The target is signal peptidase I from Lactobacillus, an enzyme that cuts signal peptides from exported proteins. The site is mostly loops, with a short stretch of helix, and the binder is a 122-residue nanobody.

Target sequence: MALFYLLFTFILSNDVVSGISMQPNFEDRDRVISVKHTEVKRNDIVILKAPHRALYIKRVIGMPGDRIKFKNDVLYINNQKTAEPYLTEGKRLYANGALYTSDFTLDKLQVTHGIAKVPQDSYFVMGDHRNVSRDSREIGYVSKDKIIGVVKLRYWPLQKITTY

Starting nanobody: QVQLVESGGGVVQAGGSLRLSCAASGSGFRVGHMAWYRQAPGNVRRLVAAIMDNGEPPNYEDSVRGRFTISRDNAENTVSLQMNSLKPEDTAIYYCNVLARLPGAPRTPASWGQGTQVTVSS

Predicted complex (target, then binder):
């Protein structure tokens, strides 16, 4: 009782996925466990605080200091072409040959105010359902203190148990 | 399985207007995300505008912001695109795109219309 309470109060977070922004990799009503206060790495899936007390689940695309460009569904991090294998099924299901991620550079997004590198205390996050996700493209850089935890386990539904 | 019927394309002079319409019909599942894409000659199909069923503001490609307006009619399951101040660069095949909400089928592919041609002459 006390050990379980301390674990989920200070170390772990139990969350229910809401919405479609991480489809098909996460579905609405998926149940996940996140680790709090851990190092965030590129491509980690995070739970973060969003406006109006909302919680988002998104993938970390930009780390502090990164320059990011998308052109013709190709991600460039610091001018290097970077693979996005986690998008393969979503492109098949939802894009069917259309551009899945619209073209942009960080400095040309209105929400970044001309800042071309991810700030030192921040991340740039995107949903895997690229053509429907509301993420850093609309809300800007996400401060480190808005990250609740890094998703490590989906434990429900039982047929889809996955570690991350 | 959602069936999509696009209409409203045609030929118009630069500066003119067109209104595209897309009606979704099917087995009675709820229509969620609705969008318009376009494919210019020699290019990939790209997002023009999108509208969600959750009250979020519509999303627009930068080159059409302020000129195009997306709207939806939930009673008719119809998405429309009002295109004003048309430019020759807007010449493309326009495609309707719909993601249905199907509680028992979470990996349902998005539905696409067959396309309607818009040609803007100078």
């Amino acid at each position: 009782m006390a050990l379980f309470y301390l674990l989920f109060t200070f170390i772990l977070s139990n969350d229910v996925v809401s919405g479609i922004s991480m489809q098909p990799n996460f579905e609405d009503r998926d149940r996940v466990i996140s680790v709090k206060h851990t190092e965030v790495k590129r491509n980690d899936i995070v739970i973060l605080k969003a406006p109006h007390r909302a919680l988002y689940i998104k993938r970390v695309i930009g780390m502090p200091g990164d320059r990011i460009k998308f052109k013709n569904d190709v991600l460039y991090i610091n001018n290097q072409k970077t693979a996005e294998p986690y998008l393969t099924e979503g492109k098949r299901l939802y894009a069917n040959g259309a551009l899945y991620t619209s073209d942009f550079t960080l400095d040309k997004l209105q929400v970044t105010h001309g800042i071309a590198k991810v700030p030192q205390d921040s991340y740039f996050v995107m949903g895997d359902h690229r053509n429907v996700s509301r993420d850093s493209r609309e809300i800007g850089y996400v401060s480190k203190d808005k990250i609740i935890g890094v998703v490590k386990l989906r434990y429900w539904p039982l047929q889809k148990i996955t570690t991350y | 399985q959602v069936q999509l019927v696009e209409s409203g394309g045609g030929v118009v002079q630069a500066g003119g207007s067109l209104r595209l319409s897309c009606a979704a019909s099917g087995s009675g599942f709820r229509v969620g995300h609705m969008a318009w894409y376009r494919q210019a000659p020699g290019n990939v199909r790209r997002l023009v505008a999108a509208i969600m069923d959750n009250g979020e503001p519509p999303n627009y490609e930068d080159s059409v912001r302020g000129r195009f307006t997306i709207s939806r009619d939930n009673a008719e399951n119809t998405v429309s695109l009002q295109m004003n101040s048309l430019k020759p660069e807007d010449t493309a095949i326009y495609y309707c795109n719909v993601l249905a909400r199907l509680p028992g089928a979470p990996r349902t592919p998005a539905s696409w219309g067959q396309g309607t041609q818009v040609t803007v002459s100078s």

Numbering is sequential along each chain and follows no antibody scheme. At the start, the nanobody's framework lies against target Ala98 and Leu99, CDR1 meets target Val132, and CDR3 covers target Leu93 and Tyr94. All structures and outcomes here come from computation, not measurement. Each round edits the template, the best design so far, and edits carry forward only where stated.

Problem: Is the Leu99Phe, Pro109Leu variant predicted to outperform the starting template?

Solution: No, it is predicted to underperform greatly. In CDR3, Phe99 keeps target Tyr94 and adds target His129 and Val132, but Leu109 loses target Leu93, as does the backbone of binder Ala110. New polar contacts form elsewhere, so the contacts do not readily explain the drop.

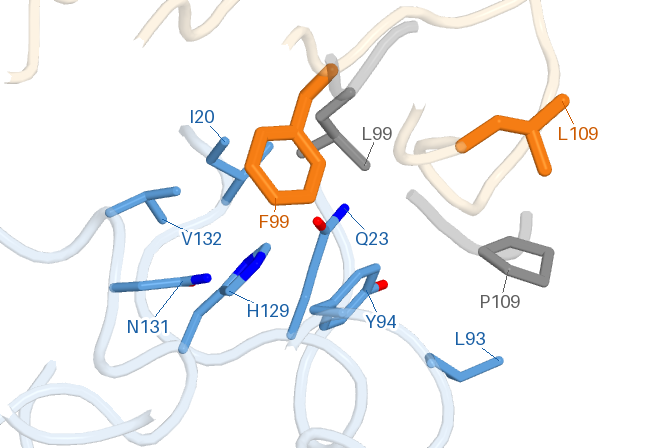
Leu99Phe and Pro109Leu near target Leu93, Tyr94, His129 and Val132, with old side chains gray, new ones orange and target residues blue. In every panel, a dashed line is a polar contact in that particular model; the description keeps to bonds found in a majority of the models.

Problem: Does Pro109Val leave binding intact?

Solution: Yes, and it improves predicted binding, becoming the template. Position 109 releases target Leu93, while binder Arg107 gains a salt bridge to target Glu27 and binder Thr108 hydrogen-bonds to target Gln23 and Tyr94. Replacing the rigid proline may let CDR3 settle differently.

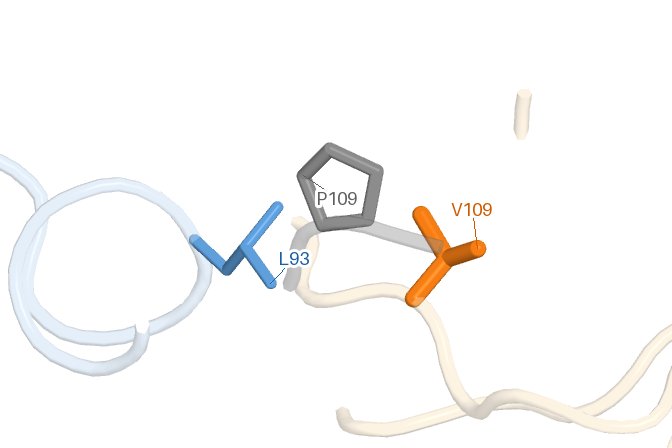
Pro109Val beside target Leu93.

Problem: Is the effect of His33Tyr on affinity positive, negative or null?

Solution: Null, by prediction. The CDR1 tyrosine still rests on target Val132 and adds a hydrogen bond to the backbone of target Asn131, without evident benefit.

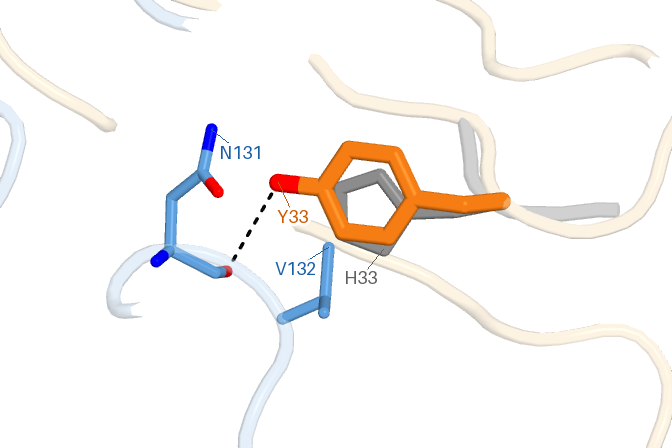
His33Tyr beside target Asn131 and Val132.

Problem: How does the His33Tyr, Arg101Ile variant bind compared with the template?

Solution: It is expected to bind about equally well. Tyr33 again bonds to target Asn131, while Ile101 gives up the arginine's glancing contact with target Ile20 and Asp28. The salt bridge to target Glu27 and backbone bond to target Tyr94 also disappear, at no apparent net cost.

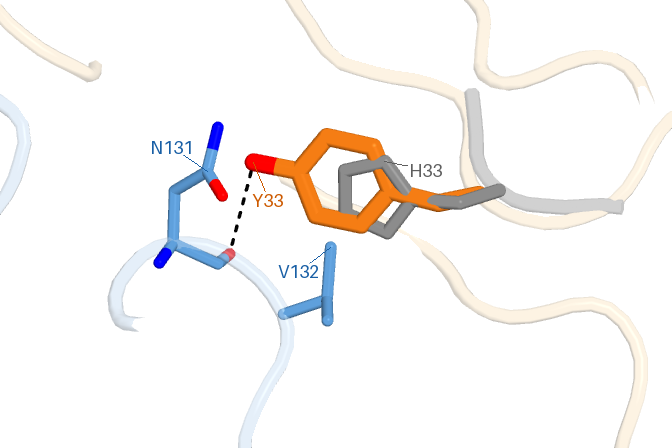
His33Tyr with target Asn131 and Val132.

Problem: Does the Leu99Gln, Ala110Ile variant outperform the template?

Solution: No, its predicted binding is far worse. Both original CDR3 residues lie against target Tyr94, and the variant cannot be placed reliably. A polar amide and a bulkier neighbor may suit that aromatic surface poorly, though their effects cannot be separated.

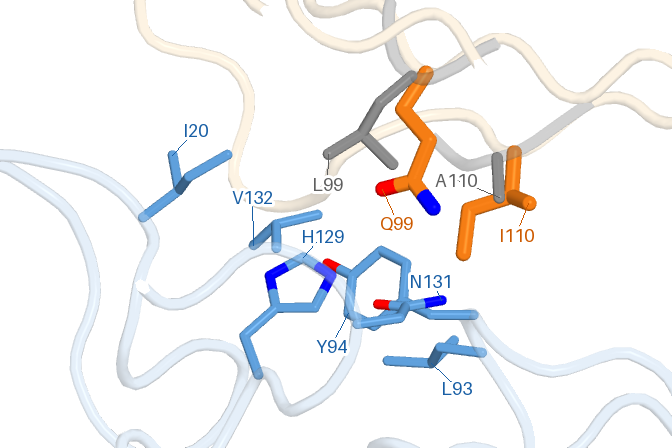
Leu99Gln and Ala110Ile, laid onto the template's pose, near target Leu93 and Tyr94.

Problem: Do Leu99Tyr and Arg107Tyr leave binding intact?

Solution: No, they severely impair predicted binding, and no dependable arrangement emerges. The edits replace both the leucine against target Tyr94 and the charge paired with target Glu27, so crowding or lost attraction could be responsible.

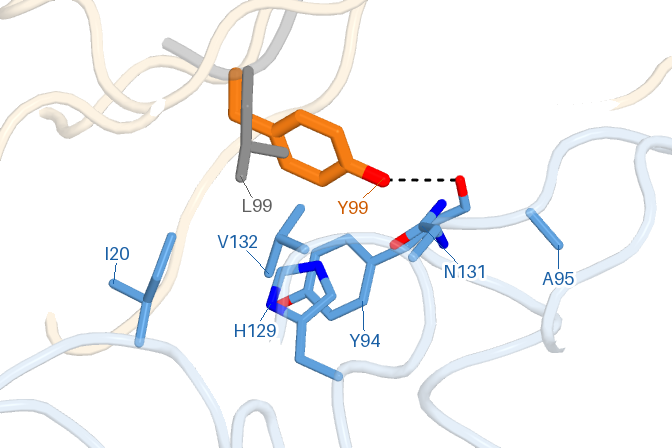
Leu99Tyr near target Tyr94, His129 and Val132.

Problem: Is the effect of Asn59Gly with Arg107His positive, negative or null?

Solution: Negative for predicted affinity. Gly59 in CDR2 loses a marginal contact with target Glu138. His107 still touches target Glu27, but this shorter, mostly neutral side chain forms no salt bridge and misses target Leu93.

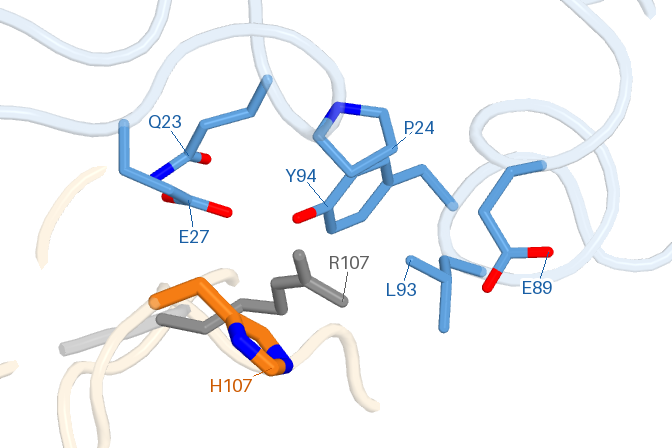
Arg107His near target Glu27 and Leu93.

Problem: How does the Arg107Asn, Thr108Ser variant compare with the template?

Solution: Its modelled binding is about the same. Asn107 only grazes target Gln23 and Glu27, while Ser108 keeps the hydrogen bond to Gln23 but loses the backbone bond to target Tyr94. The salt bridge is thus dispensable in this polar pairing, for reasons the contacts leave unclear.

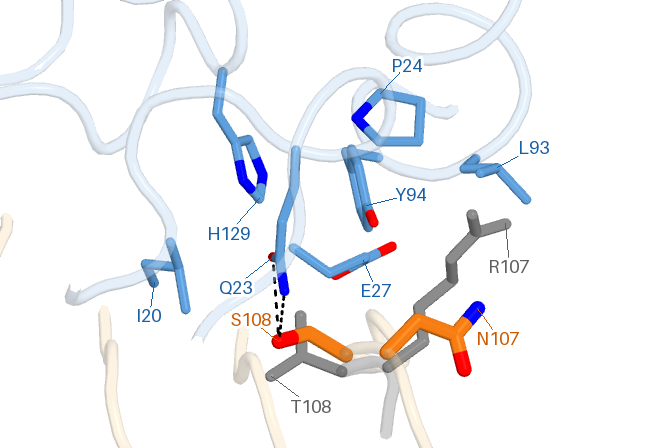
Arg107Asn and Thr108Ser near target Gln23, Glu27 and Tyr94.

Problem: Does the His33Ile, Glu56Asp variant bind better than the template?

Solution: No, it is predicted to do far worse, and its position on the target is uncertain. In the template, His33 meets target Val132 and Glu56 in CDR2 meets target Arg134. Losing the flat ring, shortening the acid, or both may be to blame.

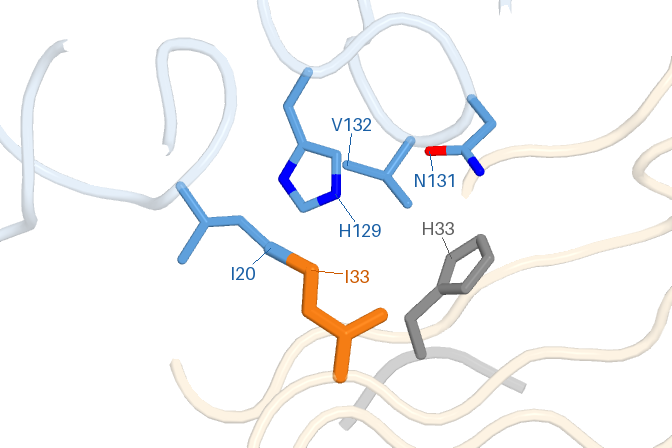
His33Ile near target Asn131 and Val132.

Problem: Does binding survive Arg107Gly with Thr108Ile intact?

Solution: No, computed binding falls sharply. Glycine has no side chain to reach target Glu27 or Leu93. Ile108 trades the hydrogen bonds to target Gln23 and Tyr94 for faint contact with them and target Ile20, so two adjacent holds loosen together.

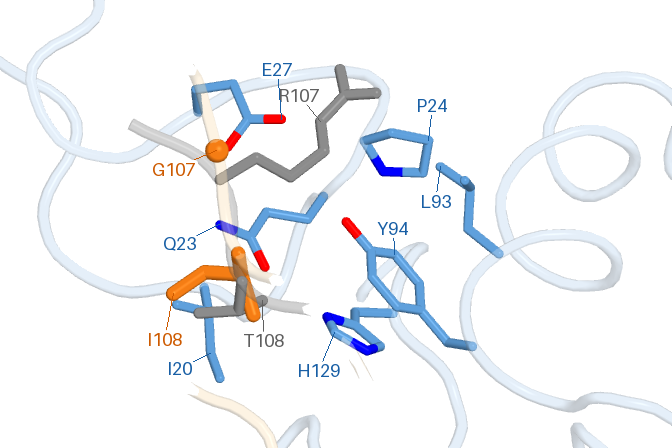
Arg107Gly and Thr108Ile near target Ile20, Gln23, Glu27 and Tyr94.

Problem: Is the effect of Arg101Gln with Arg107Ile positive, negative or null?

Solution: Strongly negative in the prediction. Neither new side chain keeps a stable contact, and the salt bridge to target Glu27 is gone. Binder Leu99 and Thr108 also lose their holds on target Tyr94, suggesting a disturbance that spreads along CDR3.

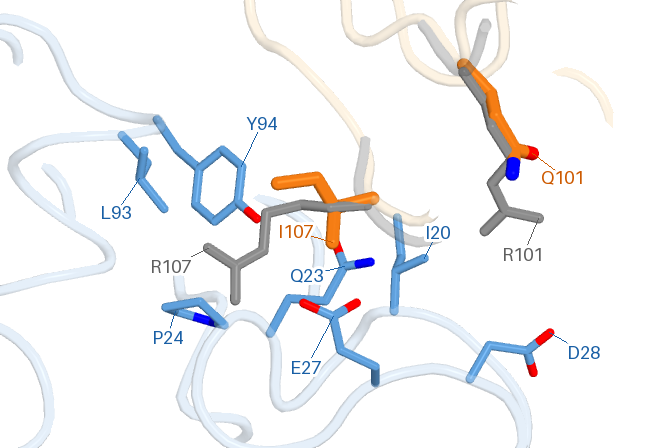
Arg101Gln and Arg107Ile near target Glu27, Asp28 and Tyr94.

Problem: How does the Arg107Val variant bind relative to the template?

Solution: It is predicted to bind more weakly. Valine reaches neither target Glu27 nor target Leu93. This round isolates position 107 and suggests that a short hydrophobic side chain is a poor partner for the acidic patch.

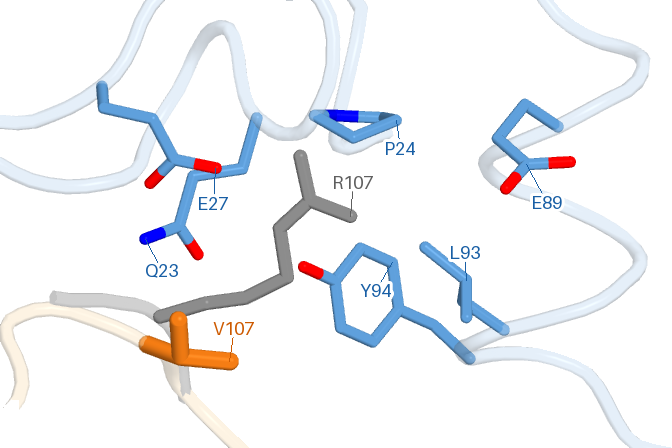
Arg107Val near target Glu27, Glu89 and Leu93.

Problem: Does the His33Tyr, Thr108Val variant outperform the template?

Solution: Yes, it is predicted to bind better and becomes the template. Tyr33 bonds to the backbone of target Asn131. Val108, threonine's shape with a methyl replacing the hydroxyl, nestles against target Ile20 and Tyr94 while its backbone bonds to target Gln23 and Tyr94. Since His33Tyr alone changes little, the gain probably comes from valine or from the combination.

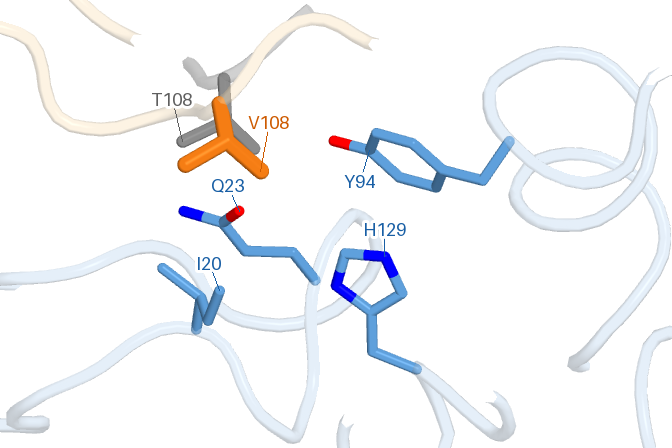
Thr108Val among target Ile20, Gln23 and Tyr94.

Problem: Does Arg107Ile alone leave binding intact?

Solution: No, it greatly impairs modelled binding. Isoleucine loses target Gln23 and the salt bridge to target Glu27. Binder Arg101 also loses its salt bridge to target Asp28, and binder Val108 releases target Ile20 and Gln23. Removing a positive charge near target Lys160 apparently cannot compensate.

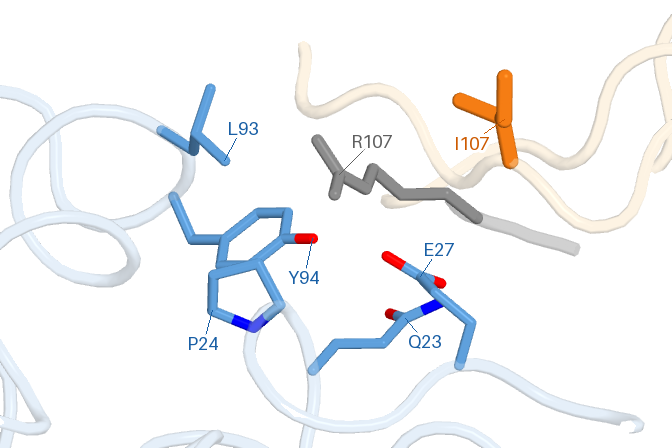
Arg107Ile near target Gln23 and Glu27.

Problem: Is the effect of Pro106Asp with Arg107Tyr positive, negative or null?

Solution: The predicted effect is strongly negative, with no trustworthy placement. In the template, the Pro106 backbone bonds to target Gln23 and Arg107 pairs with target Glu27. Adding an acid while removing a base may make the loop repel target Glu27 and Asp28.

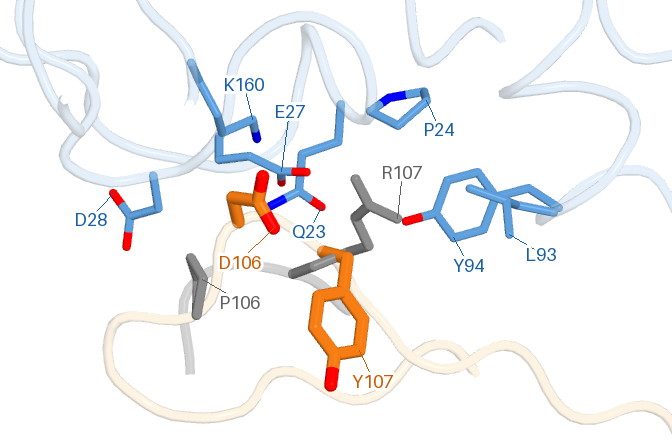
Pro106Asp and Arg107Tyr, laid onto the template's pose, near target Gln23, Glu27 and Asp28.

Problem: How does the Gly32Asp, Leu102Arg variant bind compared with the template?

Solution: It is expected to bind more tightly and becomes the template. Asp32 in CDR1 touches target Ile20, where glycine has no stable contact, while position 102 stays free of the target. Binder Leu47 gains target Asn131 and binder Met52 gains target Ile20 and Val132, though binder Ala110 leaves target Tyr94. The nanobody may seat itself better, but neither edit can be credited alone.

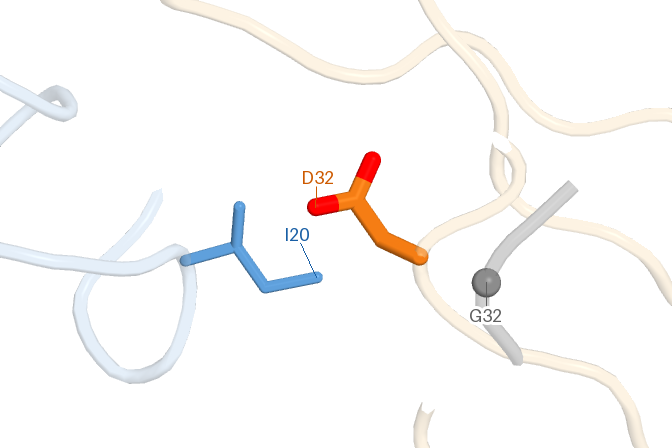
Gly32Asp beside target Ile20.

Problem: Does the Tyr33Arg, Arg101Asp variant outperform the template?

Solution: No, it falls far short in predicted binding. Arg33 still engages target Asn131 and Val132, but Asp101 loses the salt bridge to target Asp28 and may repel that acid. The contacts just gained by binder Leu47 and Met52 vanish too.

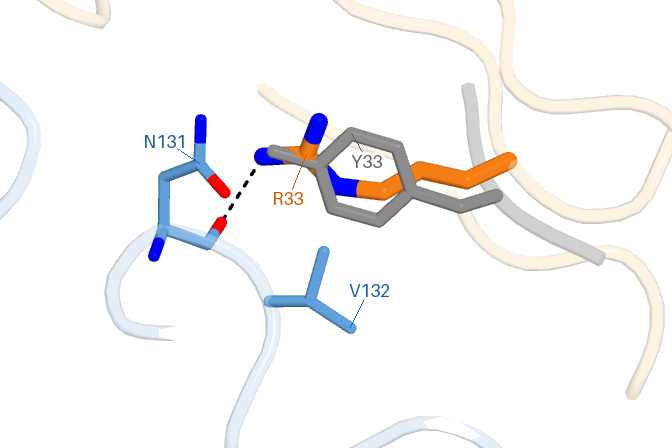
Tyr33Arg beside target Asn131 and Val132.

Problem: Do Asn59Phe and Pro106Phe leave binding intact?

Solution: Yes, predicted binding is essentially untouched. Phe59, like asparagine, only skims target Glu138. Phe106 keeps the backbone bond to target Gln23 and leans on target Asp28 and Arg29, but binder Gly104 loses its backbone bond to that arginine, perhaps cancelling any gain.

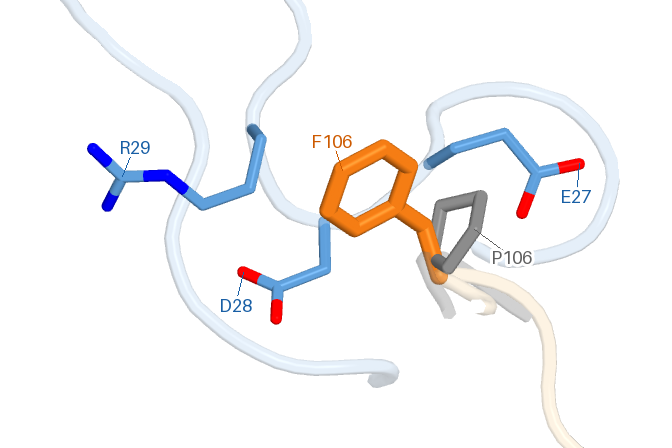
Pro106Phe near target Glu27, Asp28 and Arg29.

The best design overall carries Gly32Asp, His33Tyr, Leu102Arg, Thr108Val and Pro109Val. Its interface is modelled with confidence, and it is predicted to bind far better than the starting nanobody.

Final nanobody: QVQLVESGGGVVQAGGSLRLSCAASGSGFRVDYMAWYRQAPGNVRRLVAAIMDNGEPPNYEDSVRGRFTISRDNAENTVSLQMNSLKPEDTAIYYCNVLARRPGAPRVVASWGQGTQVTVSS

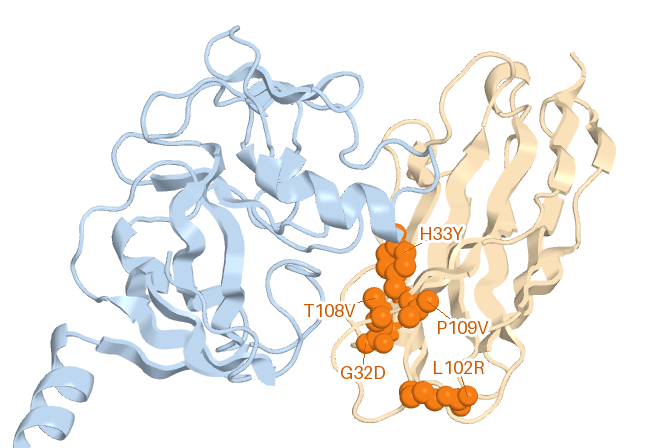
The final complex, with the target pale blue, the binder pale orange and side chains that differ from the start as orange spheres.

The predictions favor a binder that holds this target with both framework and loops. Framework Tyr37, Val44, Arg45 and Arg46 cover target Ala98 and Leu99, with Arg46 pairing with target Asp103, although no round tests them. Binder Asp32 and Met52 meet target Ile20, and a ring at binder position 33, histidine or tyrosine, suits target Val132.

In CDR3, the predictions favor leucine at 99 against target Tyr94, valine at 108 against target Ile20 and Tyr94, and valine over proline at 109. Arginines at 101 and 107 complement target Asp28 and Glu27, though isoleucine at 101 and asparagine at 107 are each tolerated in a paired edit. Binder positions 59 and 106 together accept phenylalanine without gain.

The clearest thing to avoid is a branched hydrophobic residue at binder position 107. On the less direct evidence of paired edits, the predictions also disfavor replacing binder Leu99 with an aromatic or polar residue, and placing acids at binder positions 101 or 106, near the target's own acidic loop.